Target, a GAF domain-containing protein from a Planctomycetota bacterium: MILQANLPTYHAVEQFVLSTLCEAERLDTGSTPMFAMPLTRSGQVCGLLFEIQGPRRLRKQAVWTPEENRILFYDASGRRYLEARLSQGPGVSELRQRLGASTNAA

Starting nanobody: QVQLQESGGGLVQAGGSLRLSCAASGYAISLLLSGWYRQAPGKEREFVAAIFRDGLILYADSVKGRFTISRDNAKNTVYLQMNSLKPEDTAVYYCAALRLYEDGKEYWGQGTQVTVSS

Folding the sequences together gives this model.
Amino acid sequence: MILQANLPTYHAVEQFVLSTLCEAERLDTGSTPMFAMPLTRSGQVCGLLFEIQGPRRLRKQAVWTPEENRILFYDASGRRYLEARLSQGPGVSELRQRLGASTNAA
Amino acid sequence: QVQLQESGGGLVQAGGSLRLSCAASGYAISLLLSGWYRQAPGKEREFVAAIFRDGLILYADSVKGRFTISRDNAKNTVYLQMNSLKPEDTAVYYCAALRLYEDGKEYWGQGTQVTVSS
Repeated sequence: MILQANLPTYHAVEQFVLSTLCEAERLDTGSTPMFAMPLTRSGQVCGLLFEIQGPRRLRKQAVWTPEENRILFYDASGRRYLEARLSQGPGVSELRQRLGASTNAA
Repeated sequence: QVQLQESGGGLVQAGGSLRLSCAASGYAISLLLSGWYRQAPGKEREFVAAIFRDGLILYADSVKGRFTISRDNAKNTVYLQMNSLKPEDTAVYYCAALRLYEDGKEYWGQGTQVTVSS
């Protein structure tokens, strides 16, 4: 199933991913921790992997690739069940800057 | 087992309004990611609108501000209110649902024709 979403900021992307992953597990977004991990290609960040752990210790994942303006959603068996195409989304340069700012916050 | 039945399509003049209905059976609509898609002759099927189980709503940019998706859980029905219709909105409109929690299976209605005349 393919959706269209307008997610102009990192926070909008993060909240959309959390809501969508929690929907698949009937989880509350306010109490469900989500982890974000950089994806790299040729030594450079090209996207994020988001992950939540479901109530049966099943992991749900989403992959955001800013250069492709899409987010792909996978079930615990690795099957893709949803694609969101972004009509607007942050660029890869904005993502790289945000991740650098996070590591500098010590 | 999940069945979707569209109704409410027809012929309407530009600037007019039409309301599509999608009645679900075999499963509670409140547990589905539901949406509307459309396909004009010679074009790919395109996303129109979706409503998530938790009430999050998405619209395609081409229909935002003119179309409204809604859901009535008591009637097990999802709606598409289409206002300010344009000839470019002419298409077969499909109801679709995704059963995310169980198997992630997609379900599609048969389609209903919407024709917008000048």

The site combined the target's N-terminal strand, from Met1 to Ala5, a helical stretch from Phe16 to Glu25 with Arg26 just beyond it, and a strand carrying Tyr81 and Leu82. Residues are numbered sequentially along each chain, without an antibody scheme. All structures and effects here were computed, not measured, with each effect reflecting how a modelled interface scored.

In the starting model, the nanobody's framework lay along the N-terminal strand, with Tyr37 hydrogen-bonded to the backbone of target Ile2 and Phe47 against target Leu3 and Gln4. CDR2 covered the target's Leu3, Phe16, Thr20 and Glu23. CDR1 touched target Arg26 and Leu82, while CDR3 reached across the target from Met1 to Tyr81 and the end of the helix.

The first design, L33I in CDR1, scored level with the start. Binder Leu33 had rested on target Leu82, whereas isoleucine met target Glu23 instead, and the binder's Tyr37 and Leu100 slipped off target Met1 and Glu23, respectively. A hydrophobic side chain of the same size seemed acceptable despite this reshuffling, but the start remained the running best.

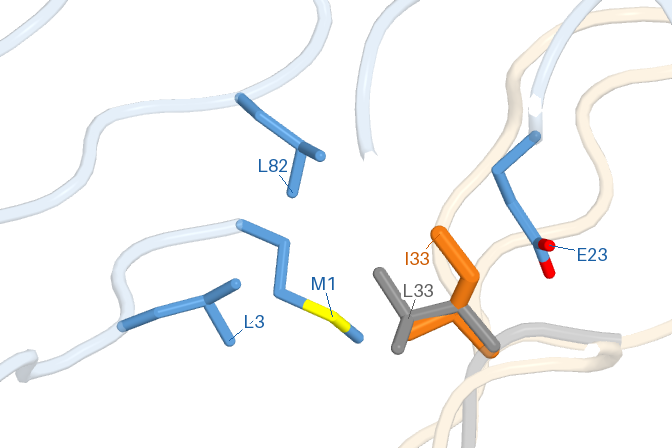
L33I near target Met1, Leu3, Glu23 and Leu82, with the old side chain in gray, the new one in orange and target residues in blue. Only one of the repeated predictions is pictured each time, with dashes for its possible hydrogen bonds; a bond that most other predictions lack is treated as absent in the text.

G35R/F52Y/G104A brought a large predicted loss. The complex could not be modelled with confidence, so only the old contacts offered clues. Binder Gly35 had grazed target Met1, where a long, charged arginine may not have fitted. Binder Phe52 had lain against target Leu3, Thr20 and Glu23, and Gly104 had only brushed target Arg79. No single swap could be blamed.

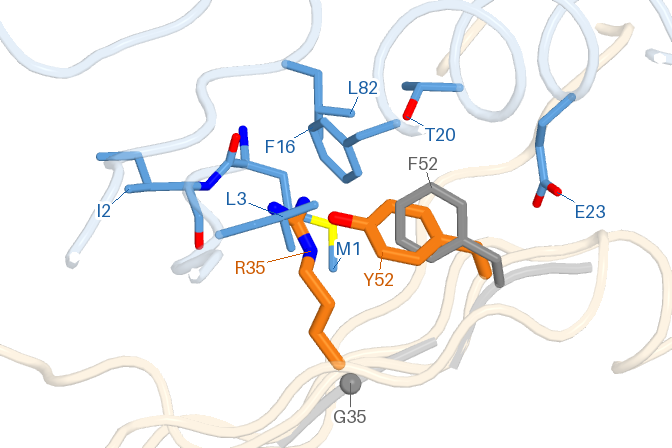
F52Y and G35R laid onto the earlier design's pose, near target Met1, Leu3, Phe16, Thr20 and Glu23.

With D54S in CDR2, predicted affinity increased. Binder Asp54 had hydrogen-bonded to target Glu23 through its backbone, but this held two negative carboxylates close together. Serine kept the backbone bond and added one from its hydroxyl to the same glutamate. Replacing a likely repulsion with a hydrogen bond was a reasonable explanation, and this design became the running best.

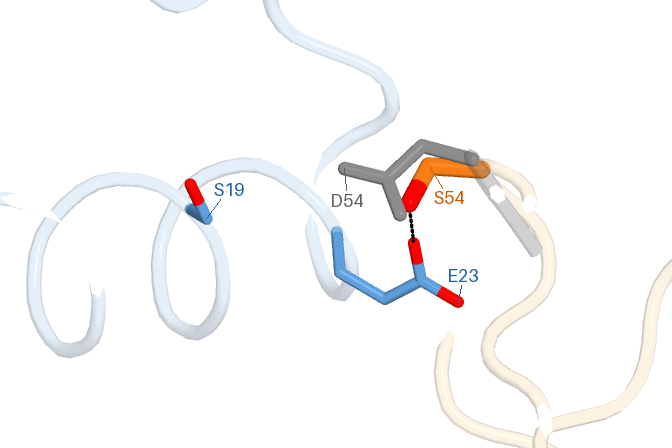
D54S beside target Ser19 and Glu23.

L33N/L58V/L98I scored far below the running best, and no reliable pose emerged. All three leucines had covered hydrophobic target surface: Leu33 and Leu98 lay on target Met1 and Leu82, and Leu58 on target Leu3 and Phe16. Asparagine was polar, valine shorter and isoleucine branched closer to the backbone. Any of these might have spoiled the fit, and the swaps were dropped together.

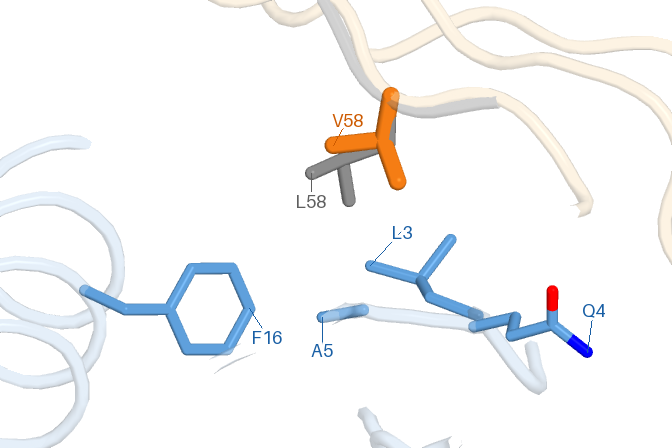
L58V laid onto the earlier design's pose, near target Leu3, Gln4, Ala5 and Phe16.

D103I in CDR3 was predicted to weaken binding. The backbone of binder Asp103 had hydrogen-bonded to target Arg79, while isoleucine only skimmed target Asp75 and Arg79. Binder Leu98 also left target Leu82, although Phe52 picked up target Phe16. Since the lost bond belonged to the backbone, the branched side chain may have acted by shifting the loop. Aspartate stayed.

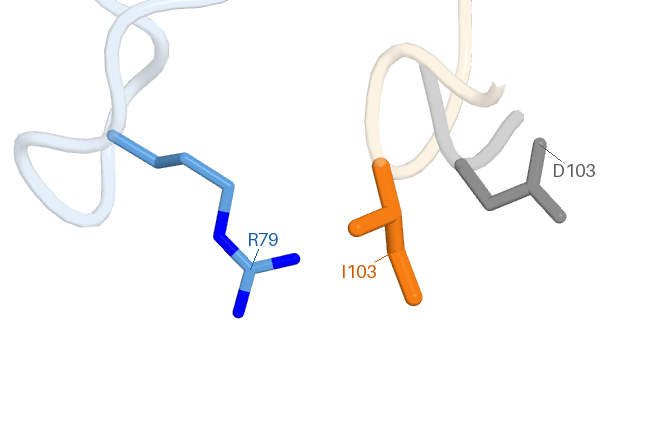
D103I next to target Arg79.

S54D/Y59R/Y101F was expected to be a much weaker binder. Restoring Asp54 removed the hydrogen bonds at that position and again put a negative charge beside target Glu23. The other contacts hardly changed: binder residue 59 still only grazed target Gln4, and Phe101 lay on target Arg26 as tyrosine had. The earlier single swap at 54 implicated the aspartate, but the contacts did not show why the loss was so large.

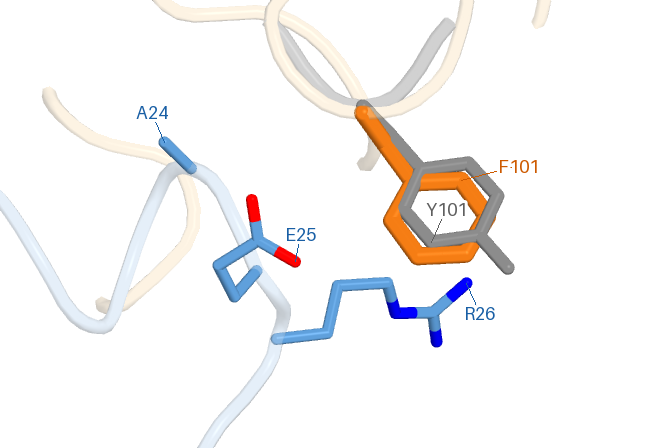
Y101F near target Ala24, Glu25 and Arg26.

E102G left predicted affinity essentially unchanged. Neither glutamate nor glycine at this CDR3 position made a lasting contact with the target, so the side chain appeared dispensable. The D54S design remained the running best.

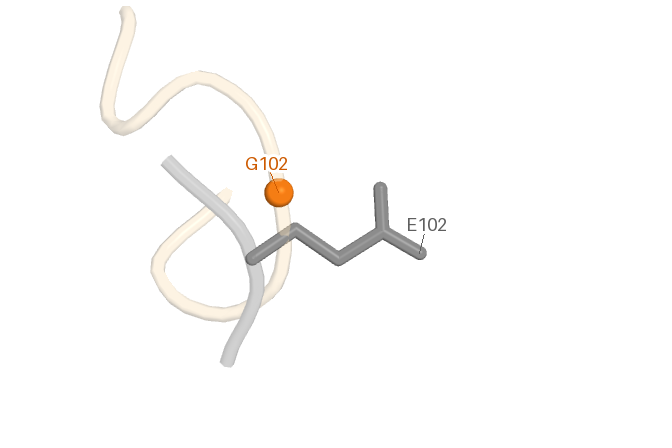
E102G, with no target residue close enough to be drawn.

Y101T also scored about the same as the running best. The ring of binder Tyr101 had rested on target Arg26, and the smaller threonine made only glancing contact with target Ala24 and Arg26. Aromatic rings often pair well with arginine, but this pairing apparently contributed little. The swap was not carried forward.

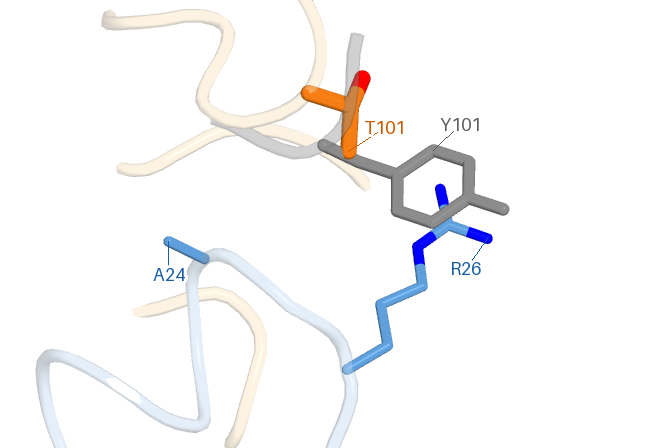
Y101T near target Ala24 and Arg26.

For L58N in CDR2, the result was a large predicted loss. Binder Leu58 had covered target Leu3 and Phe16. Asparagine gave up that packing for a hydrogen bond to the backbone of target Gln4, and the binder's Leu56 and Leu98 came away from target Phe16 and Leu82, respectively. The new bond seemed poor compensation for uncovering a hydrophobic patch. Because this swap stood alone, it gave direct support for keeping Leu58.

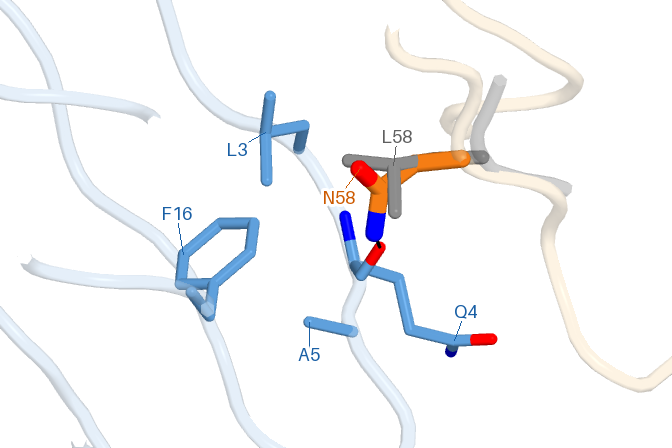
L58N among target Leu3, Gln4, Ala5 and Phe16.

Y101H made no appreciable difference to predicted binding. Histidine lay against target Arg26 much as tyrosine had. Together with the threonine result, this suggested a permissive position at the edge of the interface, and the running best kept its tyrosine.

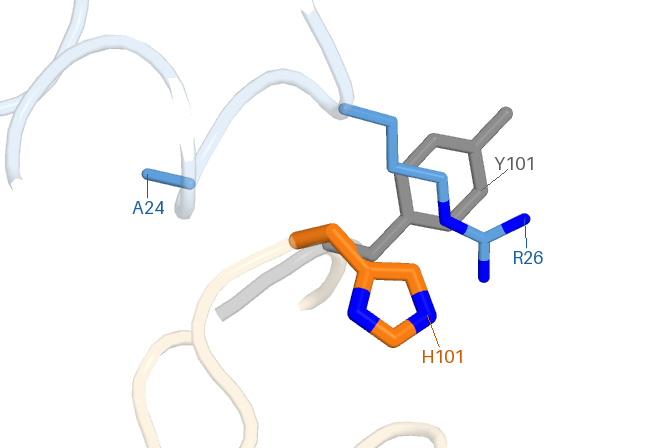
Y101H beside target Ala24 and Arg26.

Predicted affinity decreased sharply with L31K/L33F/F52I, for which no dependable pose was found. Binder Leu31 had lain at the fringe of target Arg26, so lysine could have brought like charges together. Phenylalanine added bulk where binder Leu33 met target Met1 and Leu82, and isoleucine removed the ring that had covered target Leu3, Thr20 and Glu23. These possible causes could not be separated, and none of the swaps was kept.

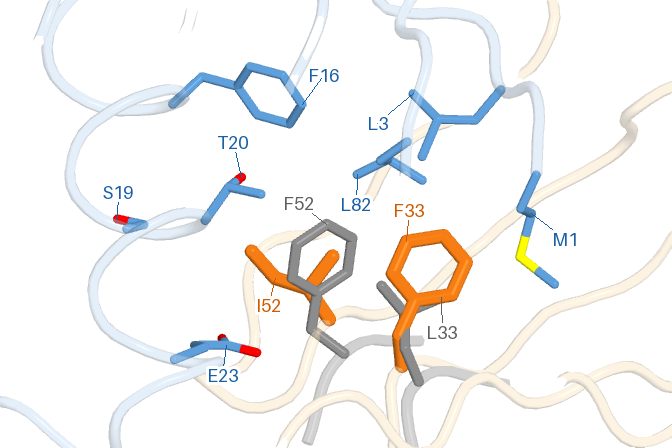
L33F and F52I near target Met1, Leu3, Phe16, Thr20, Glu23 and Leu82.

E106I in CDR3 scored below the running best. Binder Glu106 had both leaned on target Met1 and hydrogen-bonded to its backbone. Isoleucine preserved the packing but could not make the bond, and elsewhere binder Arg53 lost contact with target Arg26. A carboxylate probably suited this spot because the start of the modelled target chain offered a hydrogen-bond donor, so glutamate was retained.

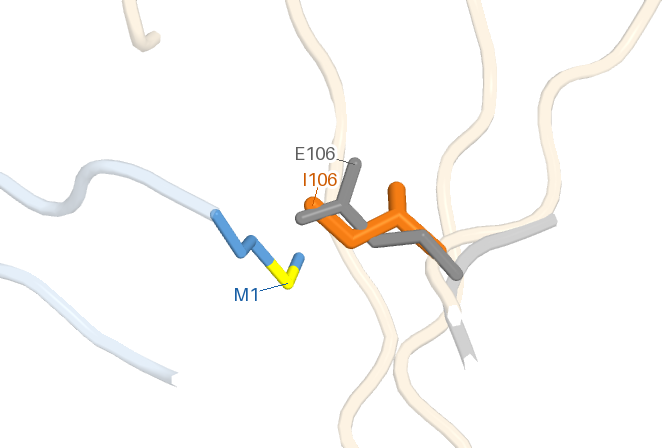
E106I against target Met1.

L98F, also in CDR3, was predicted to weaken binding greatly. Binder Leu98 had bridged target Met1 and Leu82, but phenylalanine reached only Met1. Other binder residues lost packing too: Leu33 on target Leu82, Tyr37 on target Ile2 and Phe52 on target Thr20. Such scattered losses suggested that the rigid, larger ring had pushed the surfaces out of register. Hydrophobicity alone was evidently not enough, and leucine stayed.

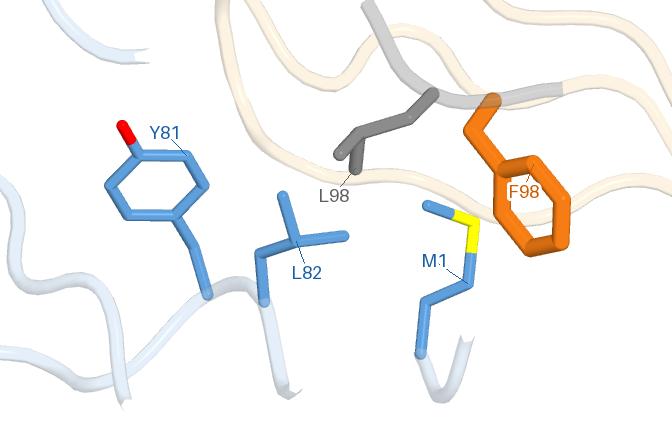
L98F among target Met1, Tyr81 and Leu82.

R53S/L56R/G104P produced a large predicted gain. Binder Arg53 had hydrogen-bonded to target Glu23 but also pressed against the like-charged target Arg26. Serine removed that charge while still bonding to Glu23 through both backbone and side chain. Binder Arg56 traded leucine's contact with target Phe16 for packing on target Ser19, a hydrogen bond to Thr20 and a salt bridge with Glu23. In effect, CDR2's positive charge moved from beside an arginine to a place where it paired with a glutamate.

In CDR3, where Gly104 had made no stable contact, proline settled against target Asp75 and Tyr81 and may also have stiffened the loop. Binder Phe52 shifted from target Thr20 to Phe16, while the binder's Ser54 and Tyr101 gained packing on target Glu23 and Glu25, respectively. Each swap had a plausible benefit, but none was tested alone. All three joined Ser54 in the new running best.

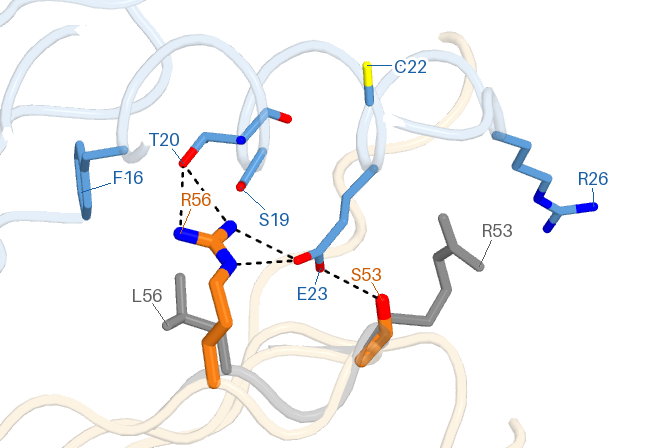
R53S and L56R near target Phe16, Ser19, Thr20, Glu23 and Arg26.

L100M in CDR3 was predicted to strengthen binding. Methionine kept leucine's packing on target Ala24 and Tyr81, and its backbone gained a hydrogen bond to target Lys60. Binder Tyr27 also formed a hydrogen bond to target Arg26, while binder Asp61 lost one to target Ser87. The flexible, unbranched side chain may have let the loop settle more favorably, since the new bonds did not involve that side chain itself. This design became the running best.

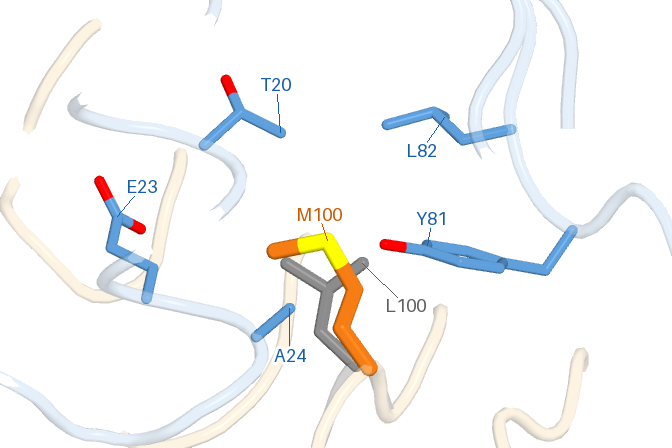
L100M near target Thr20, Glu23, Ala24, Tyr81 and Leu82.

F52Y/S54R/Y101I scored far below the running best. Binder Tyr52 hydrogen-bonded to target Thr20 but gave up phenylalanine's packing on target Leu3 and Phe16. Binder Arg54 kept only the backbone bond to target Glu23 and reached toward the backbone of target Arg26 and Leu27, lying against Arg26. Binder Ile101 still touched target Arg26 but no longer Glu25. CDR1 rearranged as well, with Leu33 moving from target Met1 and Leu82 to Leu3, and Tyr27 losing its bond to target Arg26. Given the earlier tolerance at 101, the CDR2 swaps were the likelier causes, though neither was isolated.

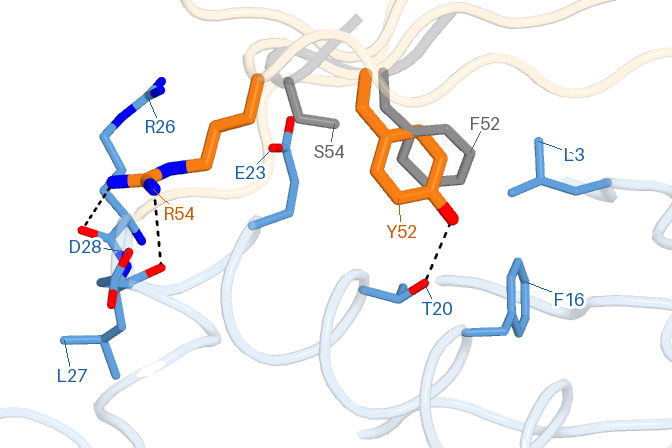
F52Y and S54R near target Leu3, Phe16, Thr20, Glu23, Arg26 and Leu27.

The best design overall carried R53S/D54S/L56R/L100M/G104P. Its interface was modelled with confidence, and it was expected to be a much stronger binder than the start.

Final nanobody: QVQLQESGGGLVQAGGSLRLSCAASGYAISLLLSGWYRQAPGKEREFVAAIFSSGRILYADSVKGRFTISRDNAKNTVYLQMNSLKPEDTAVYYCAALRMYEDPKEYWGQGTQVTVSS

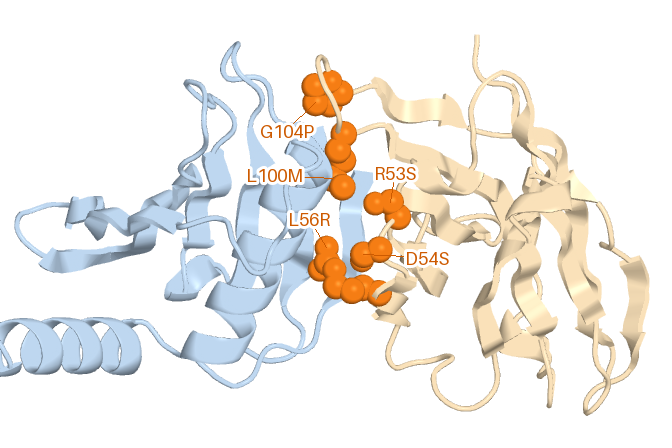
The whole final complex, with the target in pale blue, the binder in pale orange and the side chains that differ from the start as orange spheres.

Taken together, the predictions favored closely fitting hydrophobic side chains over the target's nonpolar patches: binder Leu58 and Phe52 on target Leu3 and Phe16, and binder Leu98 and Leu33 on target Met1 and Leu82. Asparagine at 58 and phenylalanine at 98 were each costly on their own. Position 33 accepted isoleucine, while Phe52 was only ever replaced in combinations, all of which scored poorly. The framework's Tyr37, Phe47 and Asp61 held the target's N-terminal strand and were never varied.

Around target Glu23, the models favored small hydrogen-bond donors at binder positions 53 and 54 and an arginine reaching in from 56, with only Ser54 supported by a single swap. In CDR3 they favored methionine at 100 and, as part of a combination, proline at 104, both against target Tyr81, along with keeping Asp103 and the Glu106 that bonded to target Met1. Positions 101 and 102 appeared to leave room for variation. The predictions argued against an acid at 54 beside target Glu23, against isoleucine at 103 or 106, against trading hydrophobic packing for a polar contact at 58 and, more tentatively, against positive charge close to target Arg26.